Antibody Fv design against a DUF4157 domain-containing protein

A binder at this site had to suit charges of both signs: an arginine-rich loop lay beside a short helical stretch in which acidic and small nonpolar side chains were interspersed. The target was a DUF4157 domain-containing protein from Propionibacteriales, possibly a single domain of it. Binding was never measured, and all structures and outcomes here came from computational prediction.

Target sequence: MTGAQKLKLVVNFVNLSTLAGFAAGLIGRARFSRGPRGLFLATGYRLGFPAAGAFTIGNVVLTRRDRAYLDARPLLVEHEERHSWQYFWLIGLPLLPLYVVGAAWSWIRTGCPASRNPFERLAGLADGNYVERPVQPFGRTLQQTFRRR

Starting Fv: VH: DVQLQESGPSLVKPSQTLSLTCSVTGDSIDDYEWSWIRKFPGNRLEYMGFVIEDEPPSYNPSLKSRISITRDTSKNQYYLDLNSVTTEDTATYYCANLARYYWGQGTLVTVSA VL: DIVLTQSPATLSVTPGNSVSLSCRASQSIEKYLHWYQQKSHESPRLLIKYATELESGIPSRFSGSGSGTDFTLSINSVETEDFGMYFCQQFLSHPWTFGGGTKLEIK

Predicted structure:
């Protein structure tokens, strides 16, 4: 782990974002393990919200799937690591409301909460297992959302 | 114990569609990437593509418009369809989950007139 | 696509001797490489994870080294059960790709 990664780990504990990540994982009944570069992995997250394949709060990466899913997807983990750096730079939990606004905006425009979200675009859509989608009328977004089950 | 079992015809004529089924026992196909891999004569392996929940399938660009991978979660099976085959598609086909390092036994499919 | 080049294509060895198998990537794949063994009429078996981590149940005579573009699988004191094909596989990005394989055979 580099000095910058150690600083990120310390700062994300001090700004409470990593503690919020552990709290979310406990609420979702996830199992915790150490990840690369100072990340923590919360696997088996059982809540359906958010609908993403993986998401990050502080230095905690959460997923409904197991450790093997993340181990097989190093670019996904790097994408989530870039979100962890966003918590570092924005000094903690204020990122969550801004991310939700970006996700809602992306969902309204494309039917995908990630493809036009500024925070996801900064983190690299392809690395995060998301595909940029063309903008579409909101009625189609609703239809696709309810049919994705 | 997770087992993957390939099934389907062992001989396919050129220009027809090669169709294979992978039956999975001991685990649900909902959670992981479930893929098809083939081994050509001469021992070259090719990752063909995968299916995963909540996303469109992902295919090797070399197989692009010829390949379709689908799943049926009620049967815990997933399928390979390879269209317009030629003799160059003769290979041993494996179903696999490489995130968990599971491989099927493999099935040889020969494409010849 | 990331191309993995394995050498040699065939390696003949007397049991008891040590061998090294090479895998070279067309671009850096960091440590995101696995090594598999495949014997005749069997499915591939995972030997080494993340270029260097020995899989559980694999004999300690197997070891992996390297990172970036150059990777090596080493077998210390080859046993008769070790003969077969060996493949490297990258999992940095899709499509995942395999090396052309090295056949380890009895001399």

HC and LC mark the binder's heavy and light chains, each numbered sequentially rather than by an antibody scheme. At the start, the HC faced target Arg64, Arg65, Asp66, Tyr69 and Arg73, while the LC covered target Asp71, Ala72, Pro74 and Leu75. Each variant was built on the best design so far and compared with it.

Variant 1. LC p.Leu92Ala gave a lower predicted affinity and was dropped. The leucine, in CDR-L3, had rested against target Leu75, and with alanine the complex could not be modelled reliably. A methyl group was probably too short to maintain that hydrophobic contact.

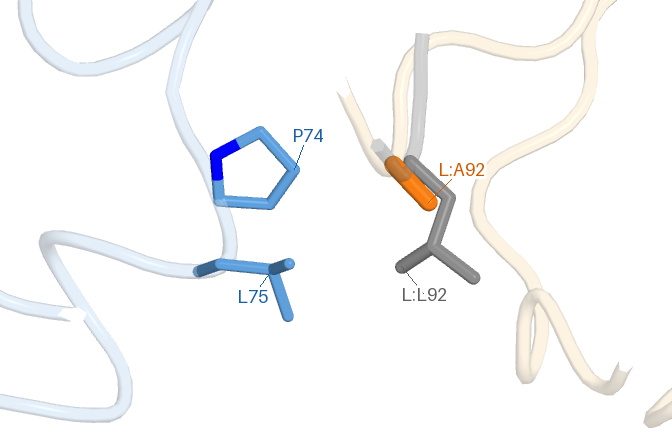
LC p.Leu92Ala beside target Pro74 and Leu75, with the old side chain gray, the new one orange and target residues blue. These views use one predicted model apiece and draw its polar contacts as dashes; the discussion ignores those that don't recur across predictions.

Variant 2. With LC p.Tyr50Trp, the Fv was predicted to bind more tightly, and the swap was kept. The CDR-L2 tyrosine had lain against target Asp71 and hydrogen-bonded to its backbone. Tryptophan lost the bond but retained the packing, so its broader ring may have been worth more here than the hydroxyl.

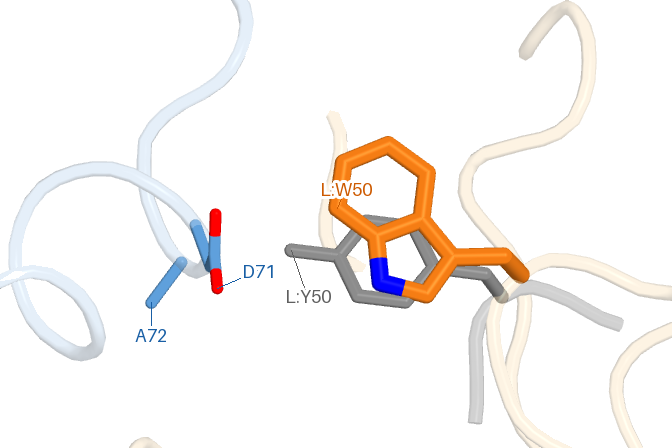
LC p.Tyr50Trp with target Asp71 and Ala72.

Variant 3. HC p.Arg100Pro was predicted to bind much more weakly and was set aside. This CDR-H3 arginine had formed a salt bridge with target Asp66; the variant had no dependable binding geometry. Proline cannot donate a hydrogen bond to a carboxylate and also restricts the backbone, and either could have mattered.

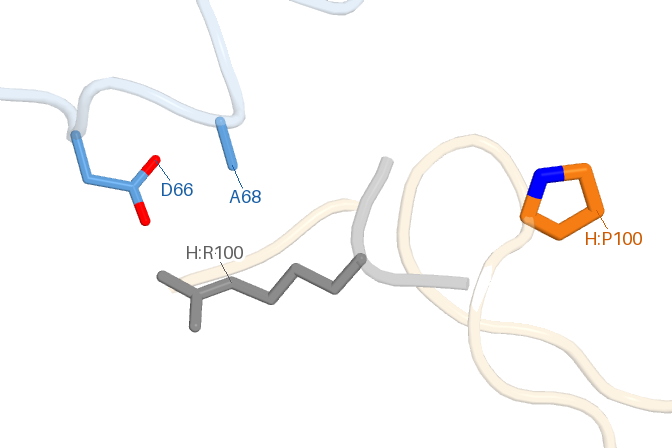
HC p.Arg100Pro laid onto the earlier design's pose, near target Asp66 and Ala68.

Variant 4. For HC p.Ala99Asp/LC p.Leu92Glu, predicted affinity was far lower, and neither swap was retained. HC Ala99 in CDR-H3 had grazed target Ala68 and Ala72, and LC Leu92 had met target Leu75. The variant's placement was too uncertain to read contacts from. Both swaps put carboxylates where nonpolar groups had met, plausibly at a cost in desolvation, but their effects could not be separated.

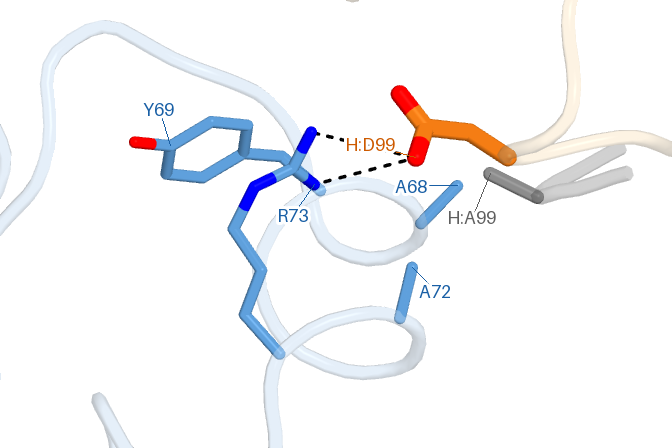
HC p.Ala99Asp among target Ala68, Tyr69, Ala72 and Arg73.

Variant 5. HC p.Asp54Thr/LC p.Tyr32His also had a far lower predicted affinity and was discarded. HC Asp54 in CDR-H2 had paired with target Arg64, and LC Tyr32 in CDR-L1 had lain against target Pro74. No reliable complex emerged. Aromatic faces suit proline rings, so the smaller, more polar histidine may have been a poor substitute, although the removal of the acid came with it.

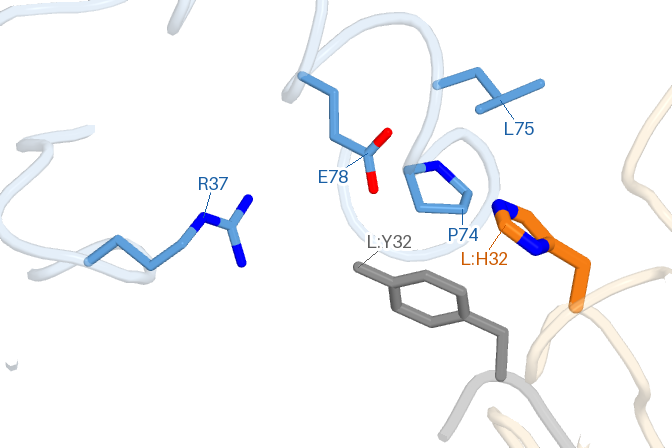
LC p.Tyr32His with target Arg37, Pro74, Leu75 and Glu78.

Variant 6. HC p.Phe50Leu/LC p.Phe91Met was predicted to bind more tightly, and both swaps were carried forward. At HC position 50 in CDR-H2, leucine only brushed target Arg73, as phenylalanine had. In CDR-L3, LC Phe91 had contacted target Ala72 and Pro74, whereas methionine kept only Ala72. These contacts did not explain the gain. Slimmer, more flexible side chains may have let the surfaces settle together, but neither swap was tested alone.

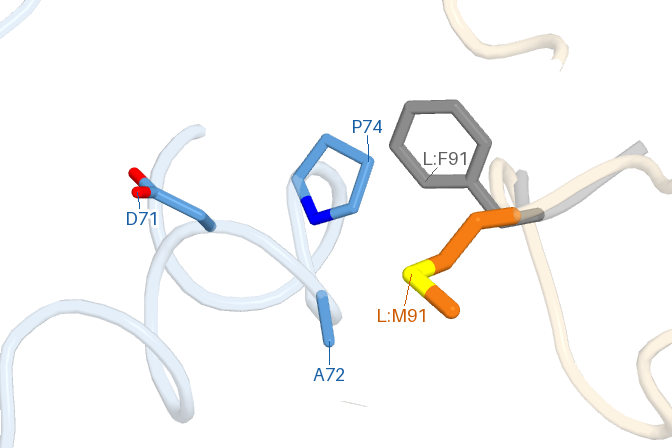
LC p.Phe91Met with target Asp71, Ala72 and Pro74.

Variant 7. Predicted affinity was higher with HC p.Tyr32Lys/p.Arg100His, which became the best design so far. HC Tyr32 in CDR-H1 had leaned on target Asp66, which the lysine hardly reached. HC His100 replaced the arginine's salt bridge to Asp66 with a hydrogen bond and added packing against target Ala68. The unchanged HC Asp31 also gained salt bridges to target Arg64 and Arg65. The benefit may have come from the compact polar ring, from this new charge pairing, or from both, so it belonged to the swaps as a pair.

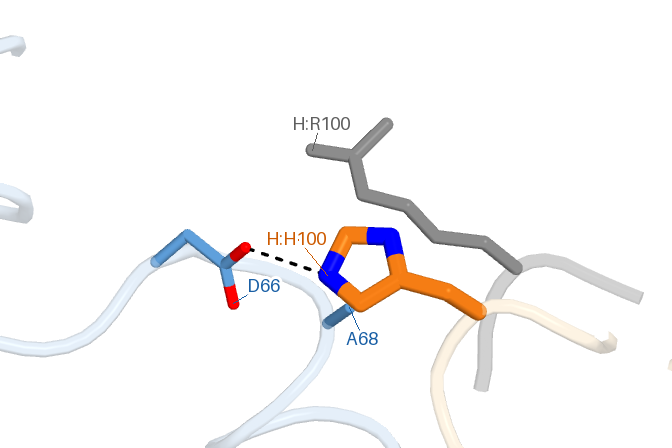
HC p.Arg100His with target Asp66 and Ala68.

Variant 8. HC p.Ala99Gly/LC p.Leu92Phe was predicted to bind more weakly and was not kept. HC Ala99 by then sat against target Ala68, and glycine left only a faint contact. LC Leu92, which now merely skimmed target Pro74 and Leu75, gave way to a phenylalanine seated on Pro74, while HC Glu55 gained packing with target Tyr69. The lost methyl group or a looser CDR-H3 may have outweighed these additions, though the bulkier ring could also have been responsible.

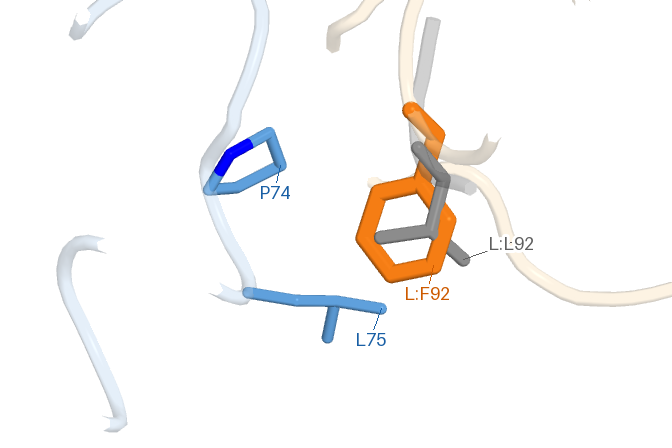
LC p.Leu92Phe with target Pro74 and Leu75.

Variant 9. LC p.Tyr32Gly/p.Met91Arg had a much lower predicted affinity and was abandoned. Glycine made no lasting contact where the tyrosine had covered target Pro74. Methionine's packing with target Ala72 became a glancing contact of arginine with Ala72 and Pro74. LC Trp50 picked up a contact with Pro74, evidently not enough to compensate. The pair removed a ring and brought a charge to a nonpolar patch, and both changes may have contributed.

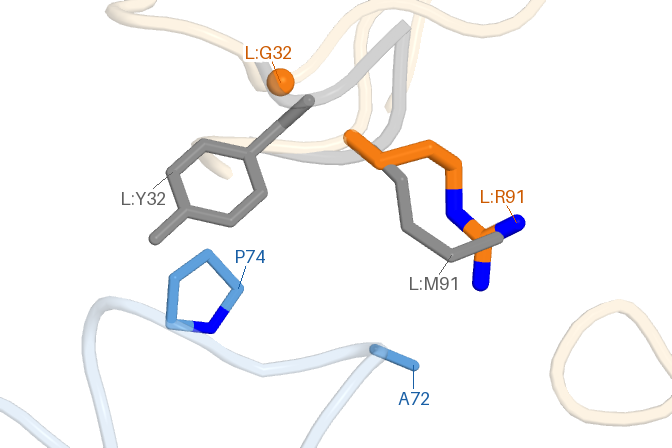
LC p.Tyr32Gly/p.Met91Arg with target Ala72 and Pro74.

Variant 10. HC p.Glu53Gln/p.Asp54Tyr left predicted affinity about the same, so the best design so far stood. Both CDR-H2 acids lost their salt bridges to target Arg64. Glutamine preserved the backbone hydrogen bond to target Arg65, and tyrosine lay against Arg64. That packing may have offset the lost charges, or the bridges may have contributed little with HC Asp31 available to the same arginine.

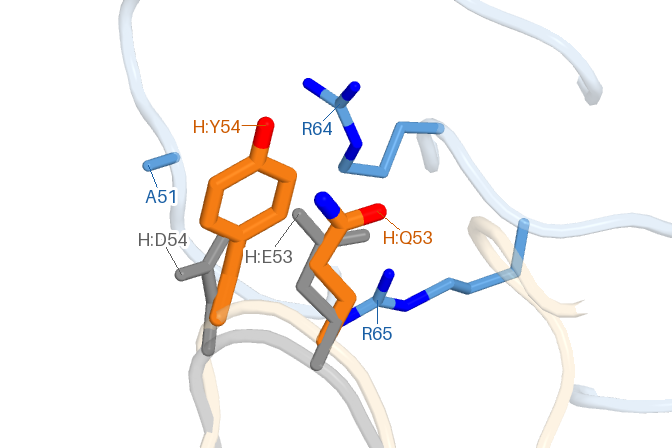
HC p.Glu53Gln/p.Asp54Tyr with target Ala51, Arg64 and Arg65.

Variant 11. The Fv carrying HC p.His100Trp/LC p.Tyr32Ile was predicted to bind far more weakly and was rejected. HC His100 had engaged target Asp66 and Ala68, and LC Tyr32 had covered target Pro74; the variant could not be placed with confidence. Tryptophan may have been too bulky, or branched isoleucine a poor replacement for a flat ring.

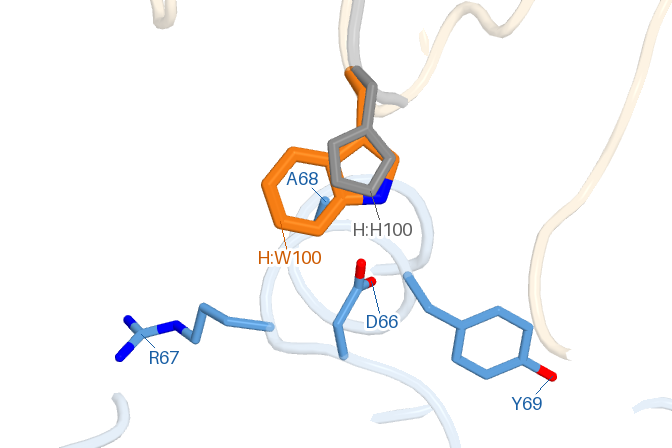
HC p.His100Trp laid onto the earlier design's pose, near target Asp66, Arg67, Ala68 and Tyr69.

Variant 12. Under HC p.Glu33Val/LC p.Tyr32Asp, predicted affinity was far lower, and both swaps were dropped. The Fv adopted a different pose. HC Glu33 in CDR-H1 had formed a salt bridge with target Arg73, whereas valine lay against target Asp71. LC position 32 left target Pro74, and its new aspartate paired with Arg73 instead. Supplying that arginine with an acid from the other chain apparently did not replace the original arrangement.

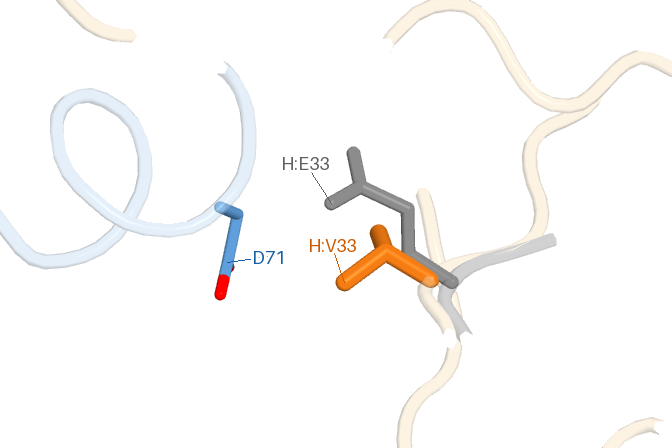
HC p.Glu33Val near target Asp71, with the old binder laid onto the new pose.

Variant 13. HC p.Glu33Gln/p.Glu55Asp was predicted to bind much more weakly and went no further. HC Glu33 had paired with target Arg73, while HC Glu55 in CDR-H2 had made a salt bridge to target Arg65 and a hydrogen bond to target Tyr69. No trustworthy pose was found. Although conservative, one swap removed a charge and the other shortened a side chain, suggesting that charge, reach or both mattered.

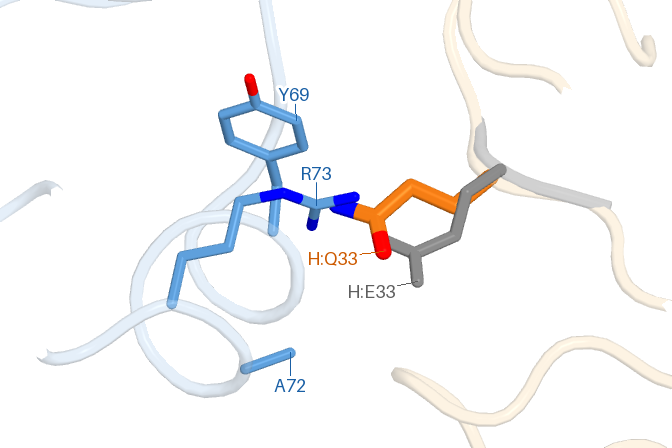
HC p.Glu33Gln laid onto the earlier design's pose, near target Tyr69, Ala72 and Arg73.

Variant 14. LC p.Tyr32Asp alone gave a far lower predicted affinity and was not adopted. The ring that had covered target Pro74 was gone, and the binding geometry became uncertain. This swap was therefore enough for a large predicted loss without the HC change of variant 12. Together with the histidine, glycine and isoleucine variants, it suggested that Pro74 was best served by a broad aromatic face.

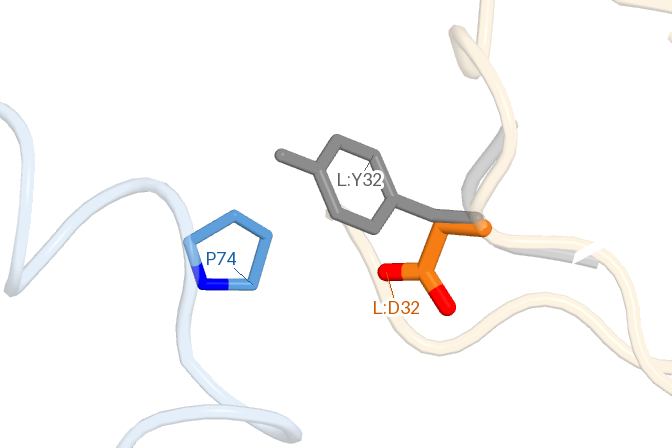
LC p.Tyr32Asp laid onto the earlier design's pose, near target Pro74.

The best design overall was variant 7, which combined HC p.Tyr32Lys/p.Phe50Leu/p.Arg100His with LC p.Tyr50Trp/p.Phe91Met. Its predicted affinity was far higher than that of the starting Fv, although its interface was modelled with only moderate confidence.

Final Fv: VH: DVQLQESGPSLVKPSQTLSLTCSVTGDSIDDKEWSWIRKFPGNRLEYMGLVIEDEPPSYNPSLKSRISITRDTSKNQYYLDLNSVTTEDTATYYCANLAHYYWGQGTLVTVSA VL: DIVLTQSPATLSVTPGNSVSLSCRASQSIEKYLHWYQQKSHESPRLLIKWATELESGIPSRFSGSGSGTDFTLSINSVETEDFGMYFCQQMLSHPWTFGGGTKLEIK

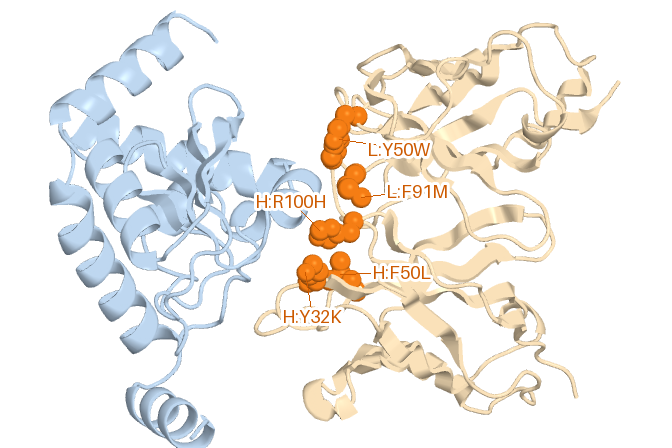
The whole final complex, with the target pale blue, the binder pale orange and side chains that differ from the start as orange spheres.

Over the target's helical stretch, the predictions favored aromatic and nonpolar side chains: LC Tyr32 on Pro74, LC Trp50 on Asp71, LC Met91 on Ala72, HC Ala99 on Ala68, and LC Leu92 near Leu75. For target Asp66, they favored a hydrogen-bond donor of suitable size at HC position 100, with histidine in the best design. The target's arginines were met by acids, with HC Glu33 at Arg73 and HC Asp31 and Glu55 toward Arg64 and Arg65, whereas the charges at HC positions 53 and 54 appeared replaceable. The predictions argued against replacing LC Tyr32, shrinking LC Leu92 or placing proline at HC position 100. On the less direct evidence of paired swaps, they also disfavored neutralizing HC Glu33, shortening HC Glu55, tryptophan at HC position 100, and charges facing the target's nonpolar patch.